# Substitutions in a minibinder against a PepSY domain-containing protein

The binder covers a surface of strands rich in arginine, mixed with polar and hydrophobic side chains and bordered by a loop. This surface belongs to a PepSY domain-containing protein from Pseudomonadota, and the sequence used may be just one domain of it.

Target: MNLTFHTATSLLTCIFTFPACATGMFECEATEKSAWLTETQVTEKLTSDGWQVRRMKEDGGCWEVYGTTPEGQRVEVYVHPVSGEVLLINQRGTILYRKES

Starting binder, 77 residues: QNLSHHEKRIIKTLKKIEAQIKQIRELRDIAAQLEKQLKAAKKSGSPAEPAIAAQLAEAYDYIEDAESALLFHLNQL

The two are predicted to dock like this:
Amino acid sequence: MNLTFHTATSLLTCIFTFPACATGMFECEATEKSAWLTETQVTEKLTSDGWQVRRMKEDGGCWEVYGTTPEGQRVEVYVHPVSGEVLLINQRGTILYRKES
Amino acid sequence: QNLSHHEKRIIKTLKKIEAQIKQIRELRDIAAQLEKQLKAAKKSGSPAEPAIAAQLAEAYDYIEDAESALLFHLNQL
Repeated sequence: MNLTFHTATSLLTCIFTFPACATGMFECEATEKSAWLTETQVTEKLTSDGWQVRRMKEDGGCWEVYGTTPEGQRVEVYVHPVSGEVLLINQRGTILYRKES
Repeated sequence: QNLSHHEKRIIKTLKKIEAQIKQIRELRDIAAQLEKQLKAAKKSGSPAEPAIAAQLAEAYDYIEDAESALLFHLNQL
């Protein structure tokens, strides 16, 4: 893969000076794309549960959905791409919900 | 040399942060252009004003989402 981005180099140095716990790292398990729910299917599942969905993209092996909770909170929700299960809810860096790891 | 599982995840997160910062910068440039267009449309009484205002609101909506995602990834480090 091309390594043309030089701006990230200084951030890597910080990793070695702060051996902080990385147990909060979040991603979904690797799955085949053919097994993924479509954007429409994820949207329908969430809206049936009272969510509003603005958009979504793939991130970390999950569907990352930009939306509003049934309680009216503007968030990103990470959804398992095969089951449609809500795994994590982020509001501007605050984790409002995380399914047990 | 083989990186640990955690080191690989940290590097992946840093790449996401870099991409998110680039997206935010691009979106802010688009918003600045739309602000200029909106100002001009208001001065001229253009019938395009409501459409331009909606596009600007959408650009700020995307920026807010991108900033929220950036904070999430920063907190993963």

All structures and binding outcomes here are computed, with no experiment behind them. Each mutant is made from and compared with the reference, the best design so far, which is initially the starting binder. Residues belong to the binder unless assigned to the target.

## Leu14 to Phe, Phe72 to Thr, Gln76 to Asp

What follows from changing contacts on both interface helices?

Prediction: The mutant is predicted to be severely damaging. In the reference, Leu14 on helix 1 meets target Leu12 and Ile15. On helix 2, Phe72 nestles among target Phe26, Tyr78, Leu88, Asn90 and Ile95, while Gln76 hydrogen-bonds to the backbone of target Phe26. The mutant cannot be placed reliably. Losing the ring at 72 is a plausible cause, though not isolated here.

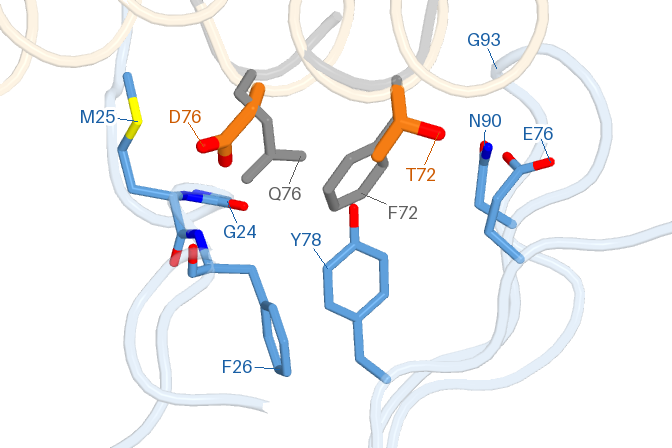
Phe72 to Thr and Gln76 to Asp, overlaid on the reference pose near target Met25, Phe26 and Tyr78, with old side chains gray, new ones orange and target residues blue. Only one of the repeated predictions is pictured each time, with dashes for its possible hydrogen bonds; the text counts only contacts that most of the models share.

## Gln20 to Thr, Tyr62 to Arg, Ala69 to Pro

How does the binder fare with this trio?

Prediction: It comes out behind in the prediction. Tyr62, on helix 2, hydrogen-bonds to target Arg55, whereas Arg62 sets one positive charge beside another. Pro69 rests against target Glu76, and Thr20 loses a faint contact with target Lys57. Repulsion and proline's strain on a helix could both contribute.

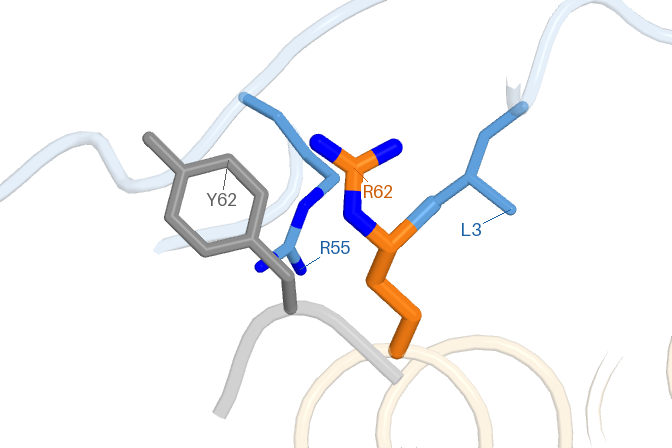
Tyr62 to Arg, with target Leu3 and Arg55.

## Tyr62 to Arg, Ser68 to Asp, Ala69 to His

What do these polar substitutions on helix 2 do?

Prediction: Predicted affinity falls. Asp68 gains a salt bridge to target Arg92, and His69 hydrogen-bonds to target Glu64 and Glu76. However, Ser68's side-chain hydrogen bonds to target Glu76 and Asn90 disappear, and Arg62 again faces target Arg55. The new bonds apparently fail to cover these costs.

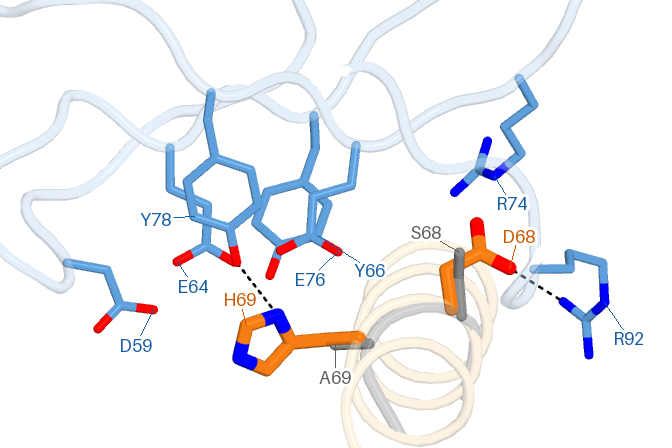
Ser68 to Asp and Ala69 to His near target Glu64, Glu76 and Arg92, with the old binder overlaid on the new pose.

## Asp61 to Ser, Tyr62 to Arg, Ser68 to Asp

What happens when charges along helix 2 are rearranged?

Prediction: The combination is predicted to be harmful. Asp61's salt bridges to target Arg54, Arg55 and Arg74 give way to serine hydrogen bonds with the latter two. Arg62 still sits beside a like charge, and Asp68 again trades hydrogen bonds for a bridge to target Arg92. This mutant alone cannot separate the effects.

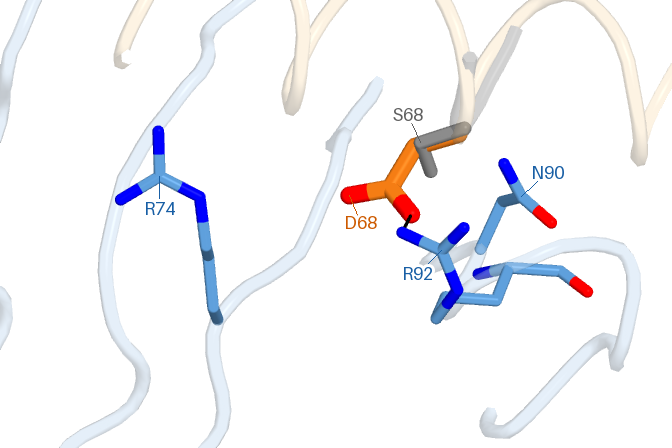
Ser68 to Asp near target Arg74, Asn90 and Arg92, with the old binder overlaid on the new pose.

## His6 to Val, Arg9 to Lys, Phe72 to Ser

How do smaller side chains fare at these sites?

Prediction: They are predicted to be deleterious together. On helix 1, His6 touches target Ala22 and Arg9 pairs with target Glu27, but neither replacement holds a contact. Ser72 hydrogen-bonds to target Asn90 and Gly93 and touches target Met25, probably a poor exchange for the ring's hydrophobic packing.

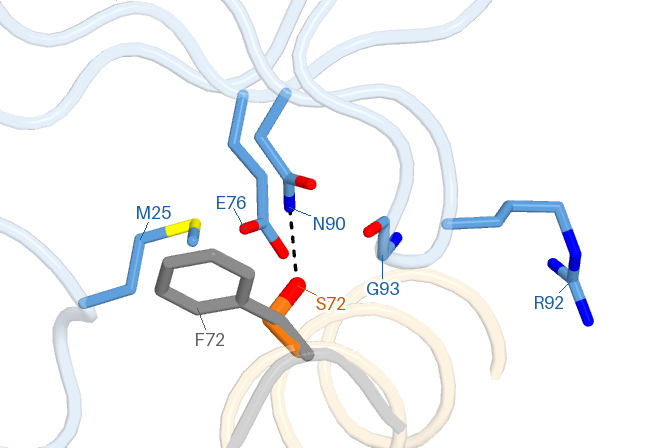
Phe72 to Ser near target Met25, Asn90 and Gly93, with the old binder overlaid on the new pose.

## Ile11 to Leu, Asp65 to Met, Phe72 to Val

What is the effect of three nonpolar replacements?

Prediction: Predicted affinity falls sharply. Asp65, on helix 2, forms salt bridges with target Arg54, Arg55 and Arg74, which methionine cannot do. Valine also lacks the reach of Phe72. Either loss could matter, but there is no dependable model of the mutant complex to inspect.

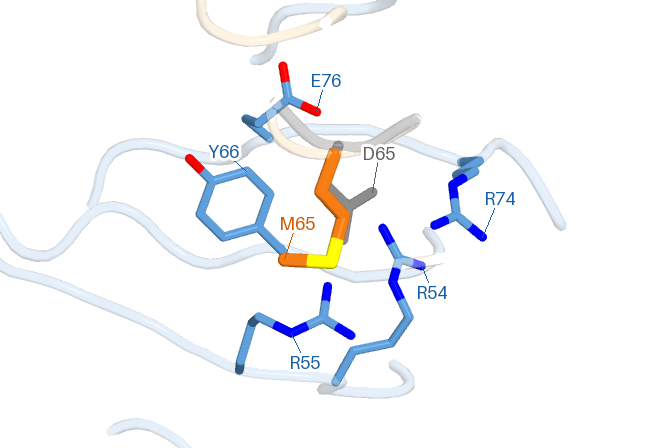
Asp65 to Met, overlaid on the reference pose near target Arg54, Arg55 and Arg74.

## Tyr62 to Gln, Glu64 to Gln, Ser68 to Gln

How does helix 2 respond to three glutamines?

Prediction: The mutant comes out far behind in the prediction. Its placement is uncertain, so only the old contacts offer clues. Glutamine removes the ring lying against target Arg55 and the charge with which Glu64 pairs with target Arg74. It may also be too long for Ser68's site.

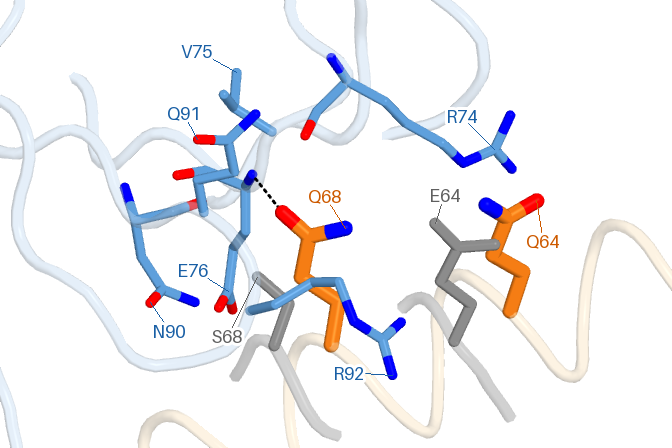
Ser68 to Gln and Glu64 to Gln, with target Arg74, Glu76, Asn90 and Arg92.

## Ile11 to Gln

Does a single polar substitution on helix 1 matter?

Prediction: It is predicted to be damaging. Neither side chain keeps a contact with the target, so contacts do not explain the result. The binder shifts, perhaps because isoleucine helps support its own fold.

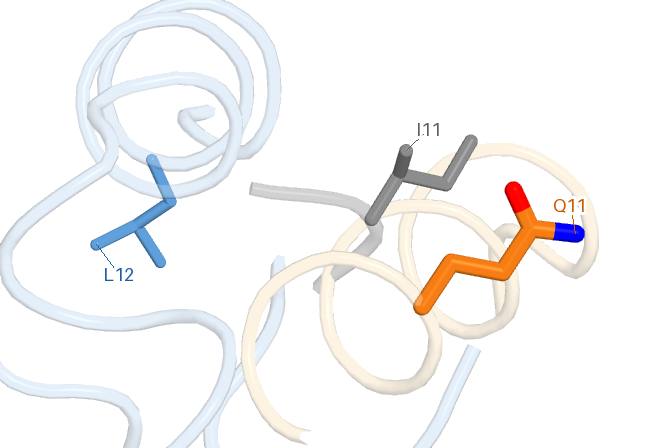
Ile11 to Gln, with target Leu12.

## Ser68 to Arg

What does a long, positive side chain do here?

Prediction: It is predicted to be strongly deleterious. Ser68 hydrogen-bonds to target Glu76, Asn90 and the backbone of target Arg92. With arginine, no trustworthy arrangement emerges. Together with the aspartate and glutamine mutants, this suggests a tight site suited to a small hydroxyl group.

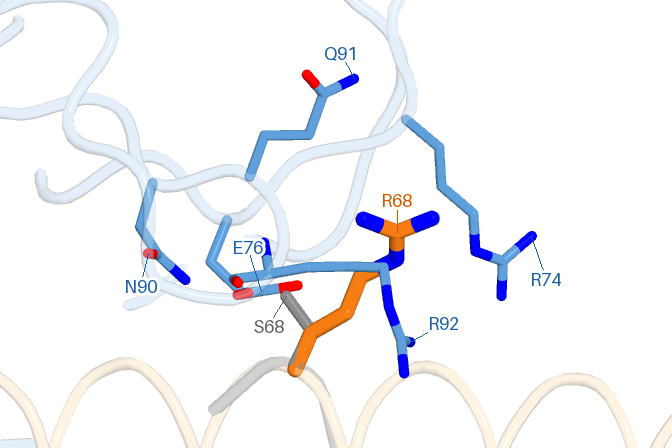
Ser68 to Arg, overlaid on the reference pose near target Glu76, Asn90 and Arg92.

## Leu14 to Lys, Phe72 to Thr, Gln76 to Val

How does this combination compare with the reference?

Prediction: It comes out far behind in the prediction. Lys14 loses leucine's contacts with target Leu12 and Ile15. Thr72 hydrogen-bonds to target Glu76 and touches target Asn90 but leaves the ring's hydrophobic partners. Val76 still meets target Met25, without the bond to target Phe26. Lost packing on both helices probably contributes.

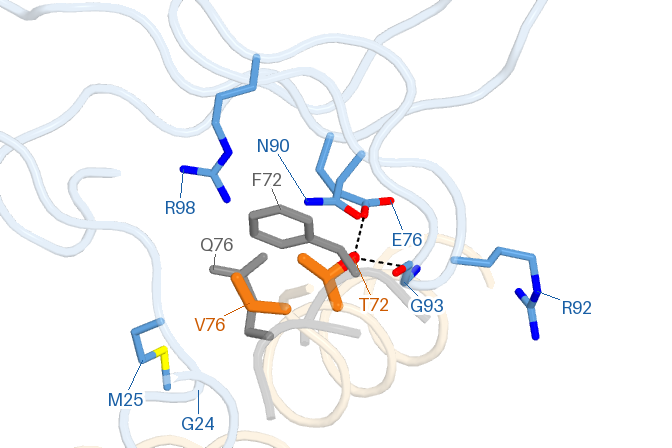
Phe72 to Thr and Gln76 to Val, with target Met25, Glu76 and Asn90.

## Asp61 to Ser

What does this substitution do on its own?

Prediction: Predicted affinity rises. Ser61 gives up aspartate's salt bridges but holds target Arg74 through side-chain and backbone hydrogen bonds. As the binder shifts, Asp65 settles against target Arg55, so the arginine cluster may be adequately served without an acid at 61. The earlier setback involving Ser61 therefore probably comes from Arg62, Asp68 or both. Ser61 is carried forward in the new reference.

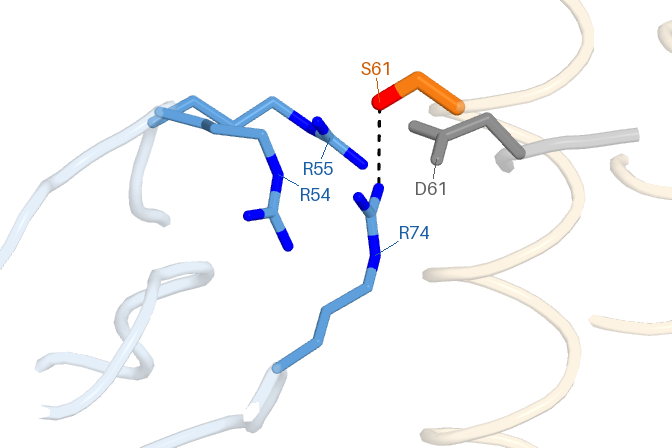
Asp61 to Ser, with target Arg54, Arg55 and Arg74.

## Ile10 to Met, Gln20 to His, Asp29 to Lys

What comes of substitutions spread along helix 1?

Prediction: They are predicted to be beneficial together. Met10 loses isoleucine's marginal contact with target Met25, His20 grazes target Lys57 just as glutamine does, and position 29 has no lasting partner in either form. The binder shifts, but these contacts do not explain the gain. All three join the reference.

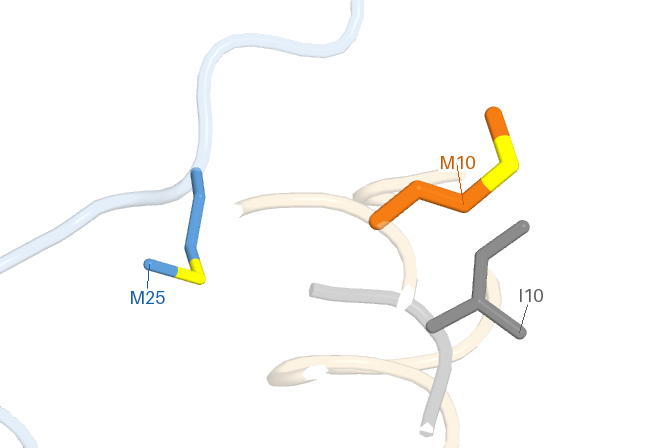
Ile10 to Met, with target Met25.

## Asp65 to Tyr

What happens when an aromatic ring replaces this acid?

Prediction: The substitution is predicted to be very harmful. Asp65 lies against target Tyr66 and bridges target Arg54, Arg55 and Arg74, while the mutant has no reliable placement. As with methionine, the negative charge is gone. That charge seems valuable despite nearby target Glu76, though added bulk may also hurt.

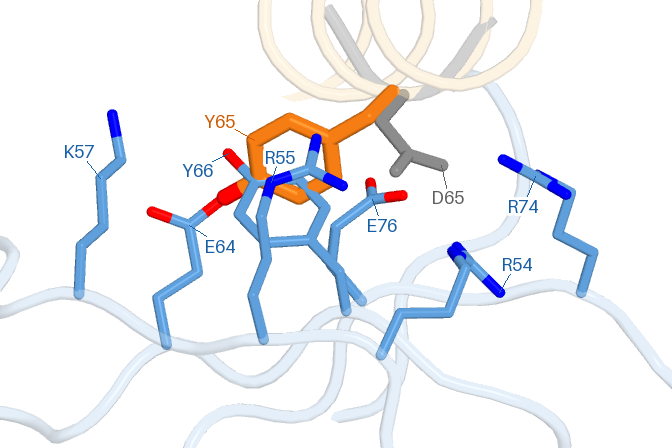
Asp65 to Tyr, overlaid on the reference pose near target Arg54, Arg55, Tyr66 and Arg74.

## His6 to Phe, Phe72 to Tyr, Asn75 to Thr

How do two ring exchanges and a threonine fare?

Prediction: Predicted affinity falls steeply. Phe6 loses the contact histidine now makes with target Cys21. Tyr72 keeps most of phenylalanine's partners but not target Phe26. Thr75, on helix 2, touches target Gly93 without asparagine's hydrogen bond to its backbone. No single loss can be assigned the blame.

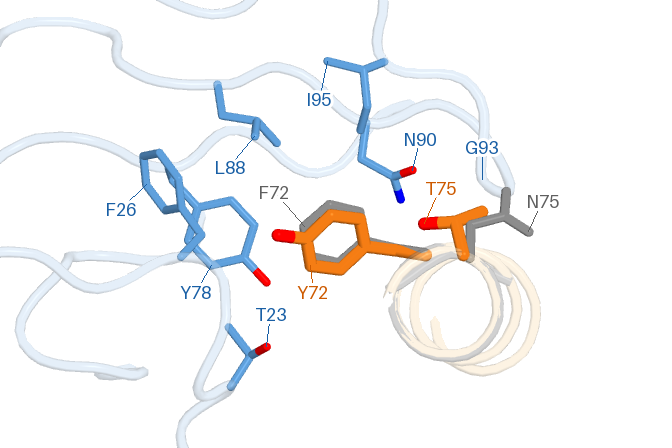
Phe72 to Tyr and Asn75 to Thr near target Phe26, Tyr78 and Gly93, with the old binder overlaid on the new pose.

## Gln23 to Asn, Gln37 to Leu, Tyr62 to His

What results from changing two helix 1 glutamines and a helix 2 ring?

Prediction: The mutant comes out ahead in the prediction. The binder adopts a different pose. Neither glutamine has a steady partner, but Asn23 meets target Ala20 and Cys21, and Leu37 meets target Leu12. His62 keeps tyrosine's packing against target Arg55, hydrogen-bonds to it and also touches target Phe18. Covering this largely hydrophobic stretch may explain the joint gain. All three enter the reference.

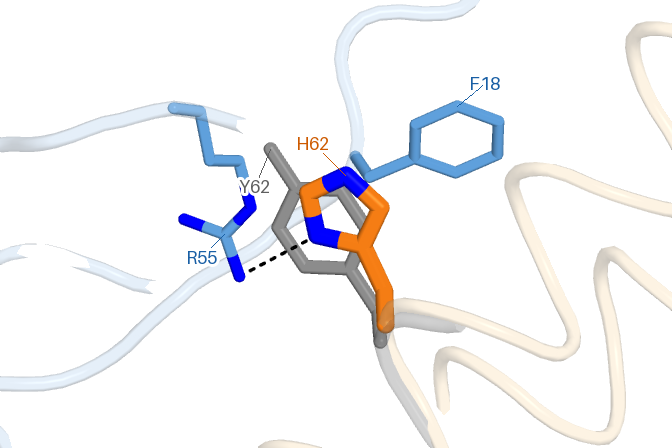
Tyr62 to His near target Phe18 and Arg55, with the old binder overlaid on the new pose.

## Lys16 to His, Leu34 to Phe, Phe72 to Tyr

What do these aromatic side chains change?

Prediction: The set is predicted to be neutral. On helix 1, His16 only skims the loop around target Gly24, much like lysine, while Phe34 firms up a light contact with target Phe16. Tyr72 retains packing with target Met25, Asn90 and Ile95 and adds a hydrogen bond to that methionine's backbone. Tyrosine seems tolerated in this setting, but the reference stays unchanged.

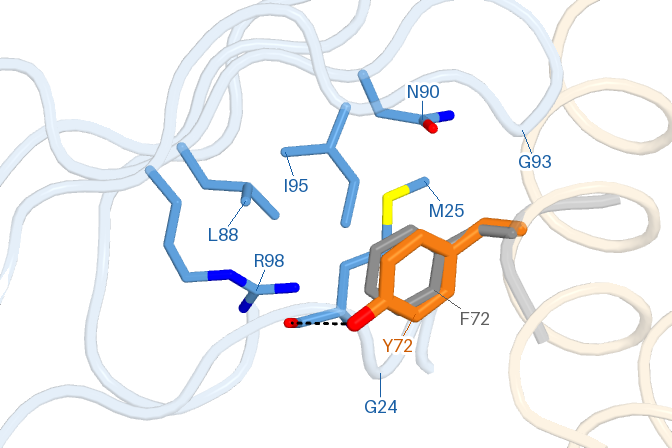
Phe72 to Tyr, with target Met25, Asn90 and Ile95.

## Phe72 to Ala

What happens when only this side chain is shortened?

Prediction: The substitution is predicted to be highly damaging. Ala72 keeps target Met25 but loses target Asn90 and Ile95. The binder shifts, and His20 and Asn23 lose packing on the target loop, although other loop contacts form. This isolates position 72 and suggests that its ring helps seat both helices.

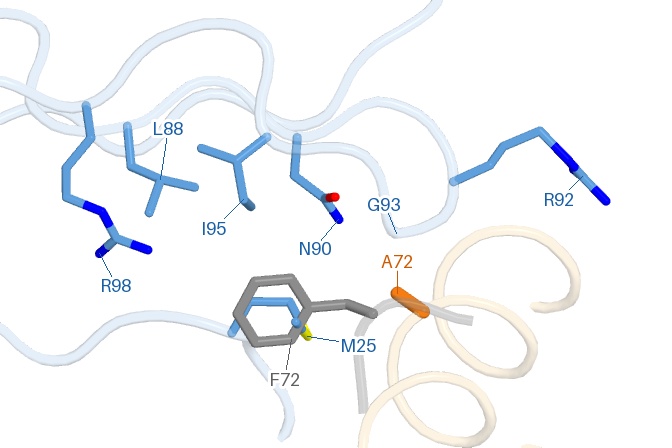
Phe72 to Ala, with target Met25, Asn90 and Ile95.

## The resulting design and what this target wants

The best design carries Ile10 to Met, Gln20 to His, Gln23 to Asn, Asp29 to Lys, Gln37 to Leu, Asp61 to Ser and Tyr62 to His. It comes out far ahead of the start in the prediction, with a confidently modelled interface.

Final binder: QNLSHHEKRMIKTLKKIEAHIKNIRELRKIAAQLEKLLKAAKKSGSPAEPAIAAQLAEAYSHIEDAESALLFHLNQL

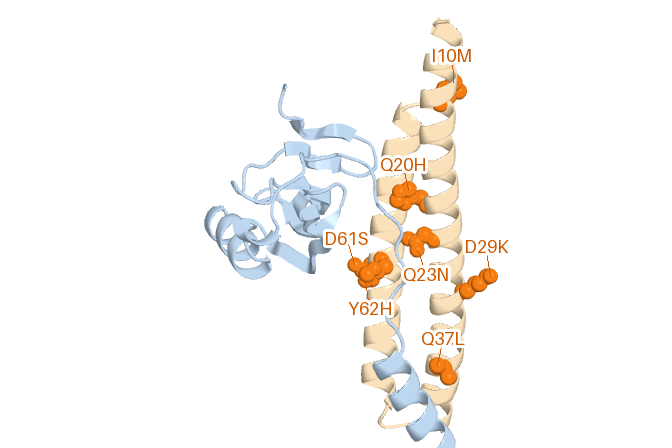
The final complex, with the target pale blue, the binder pale orange and side chains that differ from the start as orange spheres.

The predictions favor three anchors on helix 2: an aspartate at 65 for target Arg54, Arg55 and Arg74, a small serine at 68 for target Glu76 and Asn90, and an aromatic ring at 72 for target Met25, Asn90 and Ile95. Around them, Glu64 and Glu67 pair with target Arg74 and Arg92 respectively, and Asn75 bonds to the backbone of target Gly93. Serine is preferred to aspartate at 61, and histidine fits at 62.

The favored pose also lays helix 1 along the target's loop. His20 and Asn23 meet the stretch around target Cys21, Leu27 and Ile30 cover target Phe18 and Pro19, and Leu37 reaches Leu12 on the adjoining target helix.

The predictions argue against small residues at 72, bulky uncharged ones at 65, larger ones at 68 and glutamine at 11. Arginine at 62 and proline at 69 also look unfavorable, though both appear only in combinations. Extra salt bridges or hydrogen bonds do not by themselves ensure a rise in predicted affinity.